Q: What chemical problem does this site pose?

A: The target, a KTSC domain-containing protein from Microcystis phage Mic1, presents an exposed strand whose backbone needs hydrogen-bond partners. Beside it, aromatic side chains lie next to a loop rich in positive charge. A binder has to suit both surfaces. All structures and effects on binding here are presumably reasonable estimates from computation, not measurements.

Q: The target sequence is MVFDIPLIEVQSSVILAVGYEQVSETLRVIFNSGSEYRYTGVPIQVYQNLCNAESIGQEFNCSIRKKYDCTTVQVLKVTTKA

The starting design, a 91-residue minibinder, is GSYYEKTLKIYLIQKGKVIIFQAVDEEGKIIGTAQVKVENKEDYKKKFIELIKKLIDKGYYVSENGKIKSLEEVINESIKELDEFIEKLNQ

The two are predicted to dock like this:
């Protein structure tokens, strides 16, 4: 709405930044392509394991990508009739 | 009648093997939806194209810089972006 989950840059060949909000259990992932994905129902322990992994990209793929529901959004401009 | 420019958000939601596409207007109203249980890559592409066609049938014409894009342009560009999205979700 007005404030979004803060991001922390990470060292990864595929992930640019991650962010986490504990109340909603939402993991925010920005890929190096610029795409943003939001994973829901992610316990804080899973987020902490991701941040502490030797390979953040590999940990994400193994522990998060297929395990938690996710959402992304694309913005389209359209013309419509009144 | 008059034509208005609007912004739509296309939410791509993955819940297990199900992919849900929701087109949402600026007021938060869902104006189109499609979903598919994905067993291969072609399943989601077909349903995404169906959503775009539904939007066009309802009078929502994709535009860029005030110029309405052709159906072929919209489909080709949307498939490209969708493939990138799915690639990040799948192996």
């Amino acid at each position: 709405m007005v404030f979004d989950i803060p991001l922390i840059e990470v060292q990864s060949s595929v992930i640019l930044a991650v962010g986490y909000e504990q109340v909603s259990e939402t993991l925010r992932v920005i890929f190096n392509s610029g795409s943003e994905y939001r994973y829901t129902g992610v316990p804080i322990q899973v987020y902490q394991n991701l941040c502490n992994a030797e390979s953040i990209g590999q940990e994400f793929n193994c522990s998060i990508r297929k395990k938690y529901d996710c959402t992304t959004v694309q913005v389209l401009k359209v013309t419509t009739k009144a | 009648g008059s034509y208005y420019e609007k912004t739509l958000k296309i939410y791509l939601i993955q819940k297990g093997k199900v992919i849900i596409f929701q087109a949402v207007d600026e007021e938060g109203k869902i104006i189109g939806t499609a979903q598919v249980k994905v067993e291969n890559k072609e399943d989601y592409k077909k349903k995404f194209i169906e959503l775009i066609k539904k939007l066009i049938d309802k009078g929502y014409y994709v535009s860029e810089n005030g110029k309405i894009k052709s159906l072929e342009e919209v489909i080709n560009e949307s498939i490209k972006e969708l493939d990138e999205f799915i690639e990040k979700l799948n192996q």

How do they meet?

A: The binder's first strand pairs with target C70 to V78, its fourth strand pairs with target K77 and T79, and its second helix reaches target F31, Y37 and R65. Each round is compared with the template, meaning the best design so far.

Q: K6R with E81D: good idea or bad idea for binding?

A: Neither, really; predicted binding holds steady. On the first strand, R6 keeps the lysine's backbone hydrogen bond to target V78 and its contact with T80. In the helix, D81 only grazes target Q74, as the glutamate does. Both substitutions preserve charge, and neither is kept.

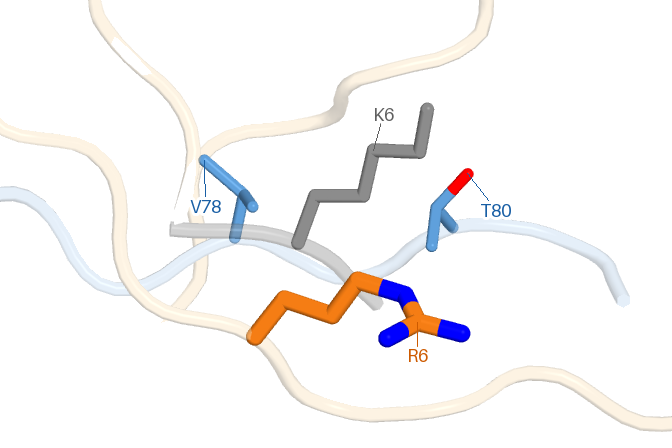
K6R beside target V78 and T80, with the old side chain gray, the new one orange and target residues blue. Each close-up shows one of several predicted models, with close polar atoms joined by dashes; only those that persist from model to model count as bonds in the text.

Q: Does S2E represent an improvement in binding?

A: No; predicted binding is neither better nor worse. Either residue in this N-terminal loop bonds to target A82 through the backbone, which presumably leaves the side chain little to do. The template stays.

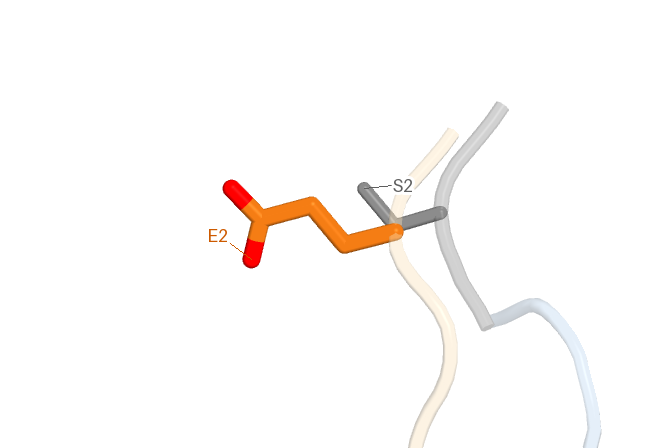
S2E, with no target residue near enough to be drawn.

Q: Would you classify F85K as affinity-enhancing, affinity-reducing or neutral?

A: Neutral, by prediction. The helix phenylalanine rests against target Y37 and T72. The lysine lies along target T72, V73 and Q74, and hydrogen-bonds to Y37 and the V73 backbone. These contacts may offset the lost ring, but F85 stays.

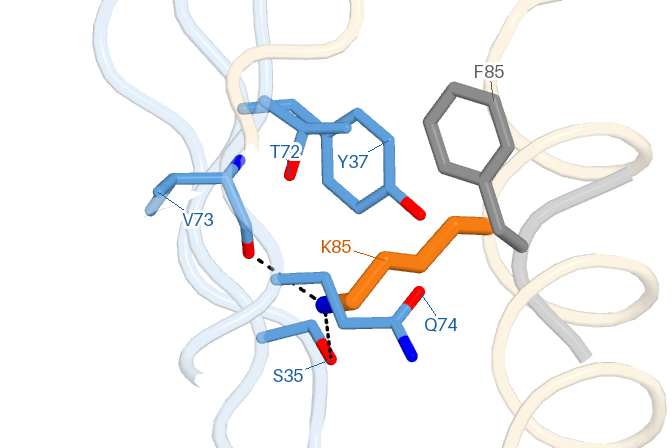
F85K among target S35, Y37, T72, V73 and Q74.

Q: Can you tell me whether Q91R makes this a weaker binder?

A: Not weaker, just equivalent in the predictions. At the binder's C-terminus, both residues merely brush target R65 and K66, so the added charge probably has little to act on. It is not carried forward.

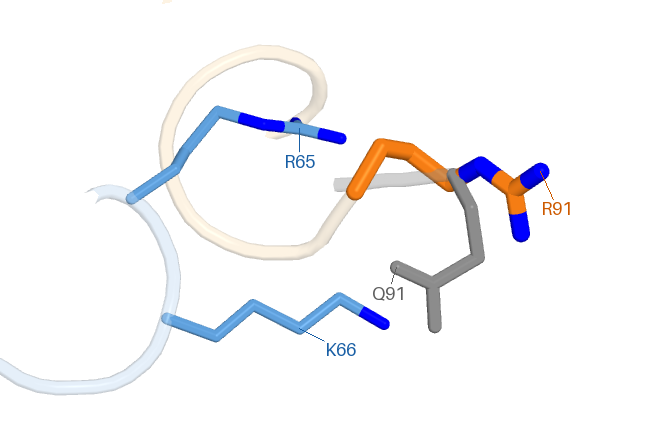
Q91R near target R65 and K66.

Q: Does L12V render the binder less effective?

A: No, it is predicted to be equally effective. Like leucine, valine pairs its backbone with target T72 and nestles against that residue. A smaller hydrophobic side chain seems sufficient at this first-strand position, though the template retains L12.

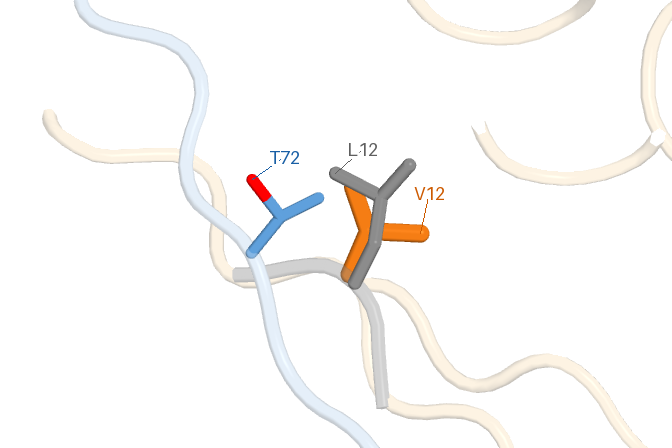
L12V against target T72.

Q: Does Y61F make the binder stickier?

A: No, about equally sticky, as modelled. This fourth-strand residue pairs with target T79 through its backbone either way, so the tyrosine hydroxyl appears dispensable. The template is unchanged.

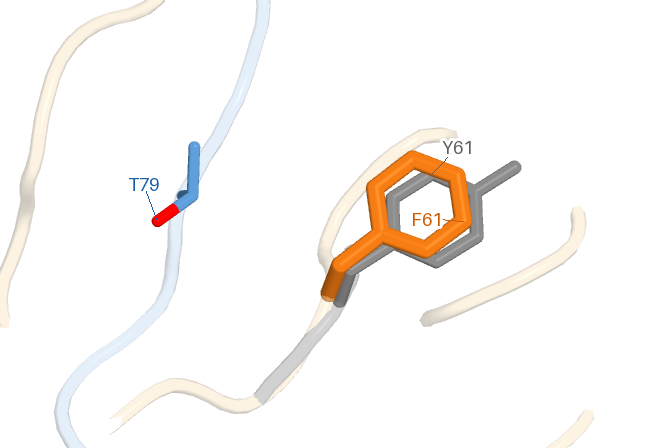
Y61F beside target T79.

Q: Is K6E with L89D a good or bad idea?

A: Neither; computed binding is about level. E6 still pairs with target V78 but loses contact with T80, and binder G59 also loses its bond to T80. In the C-terminal loop, D89 keeps the leucine's backbone bond to target R65 and adds one to K66. Gains and losses may cancel, and neither substitution is adopted.

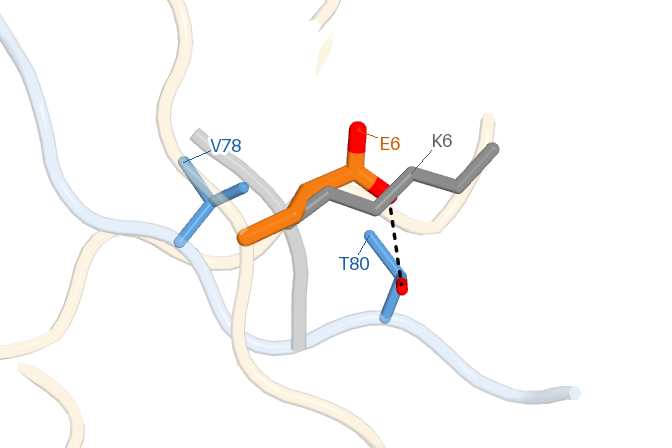
K6E near target V78 and T80.

Q: Is Q14I with S63I an improvement?

A: No, a predicted regression. In the template, Q14 on the first strand pairs with target C70, while S63 on the fourth pairs with target K77 and hydrogen-bonds to T79. The variant cannot be placed reliably, so its contacts offer no explanation and neither substitution can be singled out. Both are dropped.

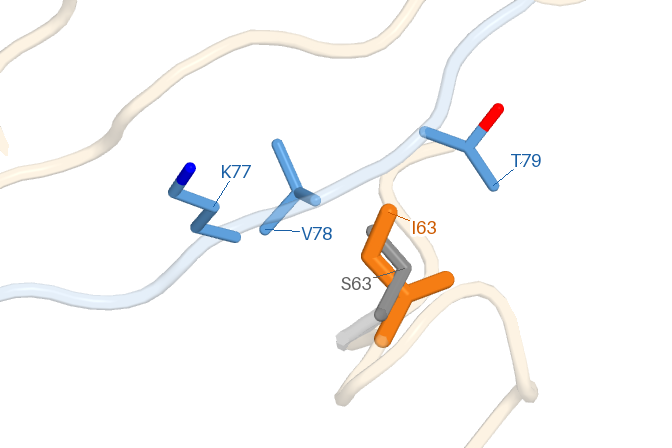
S63I beside target K77, V78 and T79.

Q: How would you classify L8R with K9E?

A: Strongly affinity-reducing, by prediction. On the template's first strand, L8 pairs with target L76 and leans on V78, and K9 touches target V73. The variant's position is uncertain. A charge among those hydrophobic neighbours at position 8 could be costly, but so could the charge reversal at 9. The template stands.

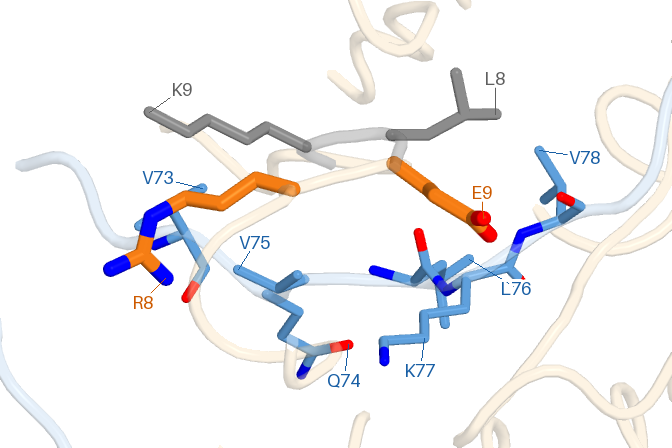
L8R and K9E, laid onto the earlier design's pose, along target V73 to V78.

Q: Do L8T and L89K together make a weaker binder?

A: Yes, a much weaker one in the predictions, again without a trustworthy arrangement of the two chains. Threonine offers less nonpolar surface than L8 for target V78, and lysine puts positive charge where L89 bonds to target R65. Either could hurt, although the two setbacks involving L8 suggest that it matters. Neither substitution is kept.

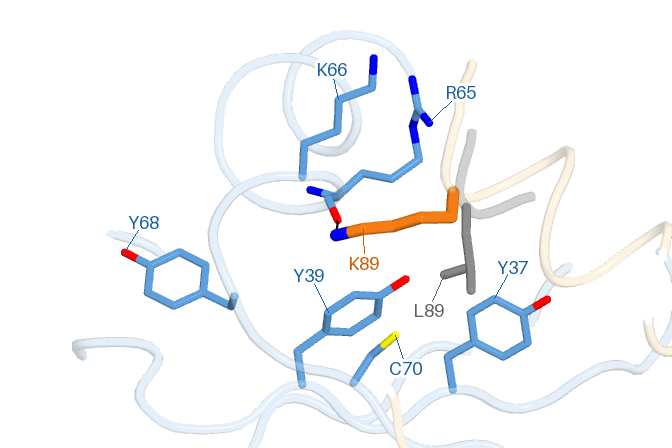
L89K near target Y37, Y39, R65, K66, Y68 and C70.

Q: Do S63L and E87D render the binder less effective?

A: No, it is predicted to be more effective. L63 keeps the backbone pairing with target K77 and trades serine's hydrogen bond to T79 for packing across K77, V78 and T79. In the helix, E87 hardly reaches target R65, whereas D87 forms a salt bridge and a backbone hydrogen bond with it. Meanwhile, the binder's N-terminus lets go of target A82, and Y4 shifts its bond from target T80 to T79.

Nonpolar cover for the strand and an acid for the arginine both make chemical sense, but the credit cannot be divided. The result also suggests that losing the serine hydroxyl does not by itself explain the round with S63I. Both substitutions enter the template.

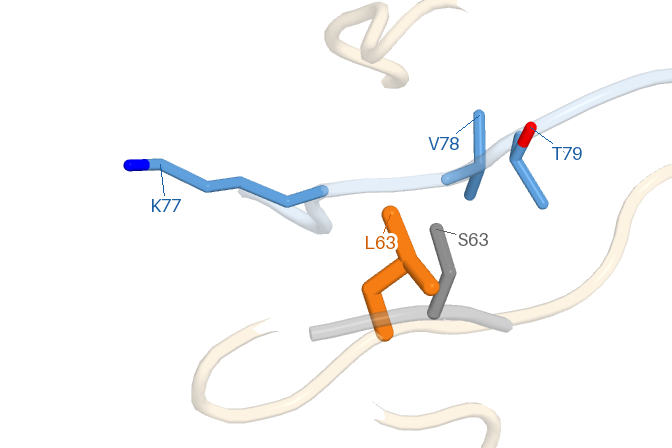
S63L against target K77, V78 and T79.

Q: Does Y4E make it stickier?

A: No, far less sticky, as computed. Y4, in the N-terminal loop, bonds through its backbone to target T79, while glutamate only skims V78, T79 and T80. The ring may help hold the loop in position, though the contacts do not show how. Y4 stays.

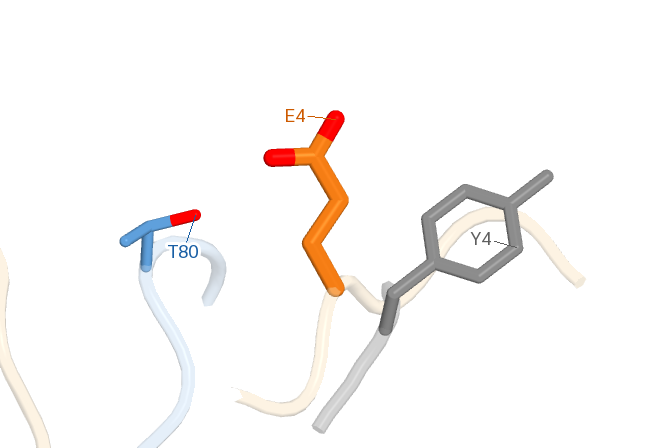
Y4E near target T80.

Q: Good idea or bad idea: L89V?

A: Good idea; predicted affinity rises. In this template the loop leucine has only a glancing contact with target K66, and so does valine, so direct contacts do not explain the gain. Binder F85 newly touches target C70, hinting that the smaller residue lets the helix end settle differently. V89 joins the template.

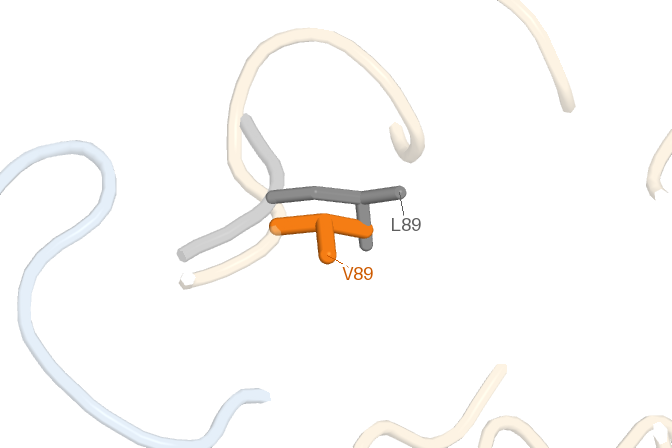
L89V, with no target residue close enough to be drawn.

Q: Does L12S improve binding?

A: No, it is a large predicted regression. Serine retains the backbone pairing with target T72 but not the packing against it. Other contacts rearrange too, with binder G16 leaving target D69 and binder E84 leaving target Y37. Since valine is tolerated in an earlier template, the likely need is for a nonpolar side chain with some bulk. L12 remains.

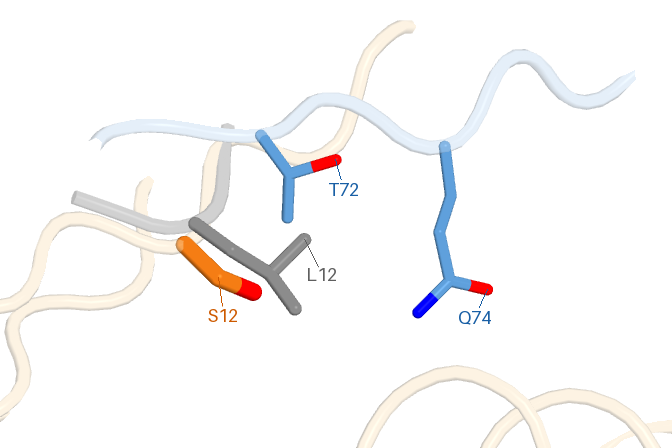
L12S beside target T72 and Q74.

Q: Is E84Y with K88I enhancing, reducing or neutral?

A: It is expected to reduce affinity. Both positions are in the helix. E84 hydrogen-bonds to target S33 and S35 and touches Y37; tyrosine spreads over all of these and F31 but loses the S35 bond. I88 contacts target F31 and Y37, as the lysine does. Binder F85 and N90 also part from target C70 and K66, respectively. This patch may need polar partners despite its rings, but the two effects cannot be separated. Neither is retained.

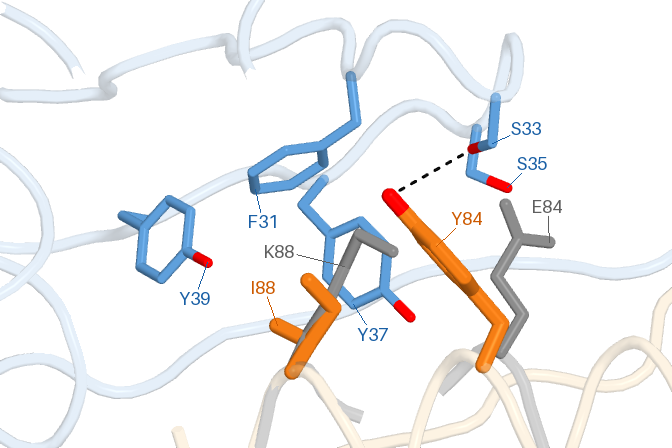
K88I and E84Y near target F31, S33, S35, Y37 and Y39, with the old binder laid onto the new pose.

Q: Would K9Y with L12E make a weaker binder?

A: Yes, far weaker, by prediction. Y9 extends the lysine's contact with target V73 to V75, and E12 still pairs with and rests on target T72. Farther off, binder E81 loses target Q74, and binder E84 loses target S35 and Y37. A carboxylate may be poorly suited to position 12, in line with the serine result, but Y9 could also contribute. The template holds.

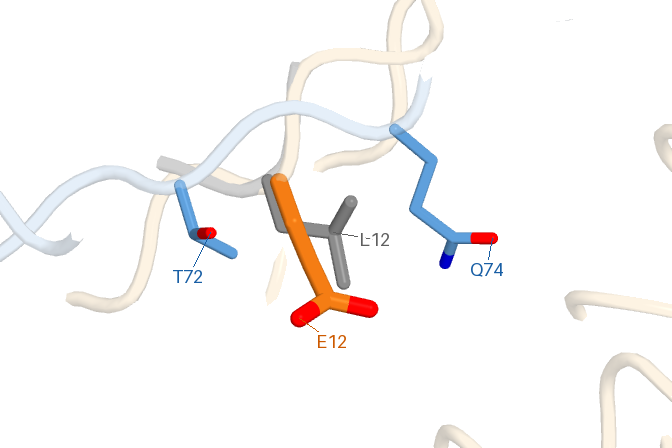
L12E beside target T72 and Q74.

Q: Do Y61L and K88Q leave the binder less effective?

A: No, more effective, as modelled. L61 pairs with and lies against target T79, just as tyrosine does in this template. The visible change is at 88: lysine touches target F31 and Y37, whereas glutamine touches Y37 and F60, hydrogen-bonds to Y39 and makes a backbone bond with K66. Binder D87 also gains a bond to target K66.

A neutral amide plausibly suits a tyrosine hydroxyl beside a basic loop, though no variant isolates it from Y61L. Both go into the template.

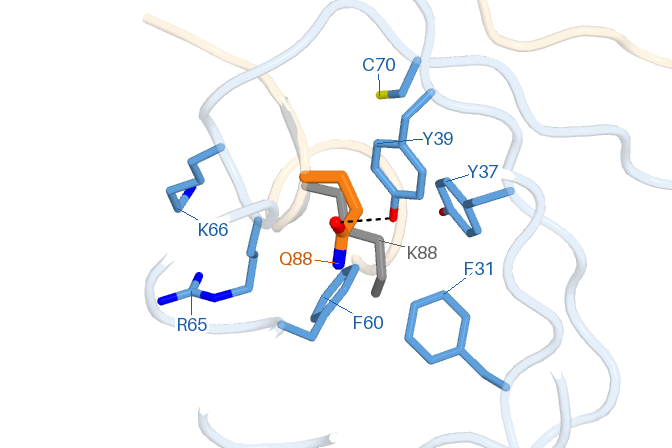
K88Q among target F31, Y37, Y39, F60, R65, K66 and C70.

Q: Does Q88H make the binder stickier?

A: No, it is predicted to be much less sticky. Histidine keeps the contacts with target Y37, F60 and Y39 and adds F31, but its backbone bonds to R65 instead of K66. Binder Q14, V62 and E84 lose their contacts with target D69, L76 and S35, respectively. The rigid ring may displace the binder slightly, although the contacts do not fully account for so large a drop. Q88 stays.

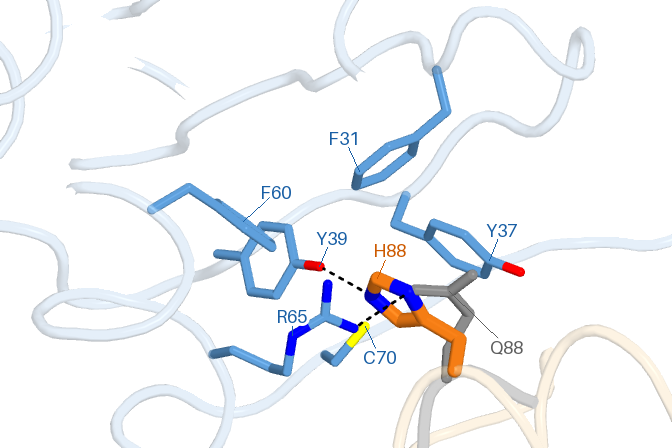
Q88H among target F31, Y37, Y39, F60, R65 and C70, with the old binder laid onto the new pose.

Q: Which design is best overall?

A: The one carrying Y61L, S63L, E87D, K88Q and L89V. It is predicted to bind far better than the start, with a confidently modelled interface.

Its sequence is GSYYEKTLKIYLIQKGKVIIFQAVDEEGKIIGTAQVKVENKEDYKKKFIELIKKLIDKGYLVLENGKIKSLEEVINESIKELDEFIDQVNQ

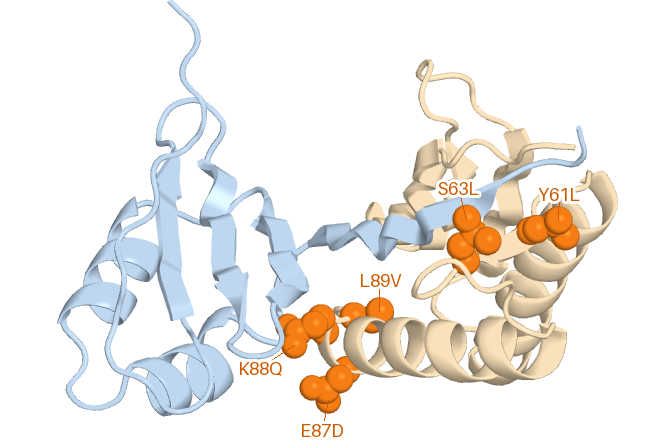
The final complex, with the target pale blue, the binder pale orange and the side chains that differ from the start as orange spheres.

Q: What does this target want from a binder?

A: The predictions favor backbone pairing along the target's strand, from binder positions 6, 8, 10, 12 and 14, and from 61 and 63. They favor nonpolar side chains with it: leucine or valine at 12 against target T72, probably leucine at 8 against V78, and leucine at 63 across K77 to T79. Tyrosine is preferred to glutamate at 4.

At the helix end, they favor well-placed polar groups: binder E84 for target S35, D87 for target R65 and Q88 for target Y39, with valine rather than leucine at 89. The evidence for positions 8, 63, 84 and 87 comes from paired substitutions and is less certain. Positions 2, 6, 61, 85 and 91 tolerate the alternatives tried.

The clearest things to avoid are serine at 12, glutamate at 4 and histidine at 88, with charged or polar residues at 8 and an acid at 12 also suspect. Touching more of the target does not by itself improve predicted binding.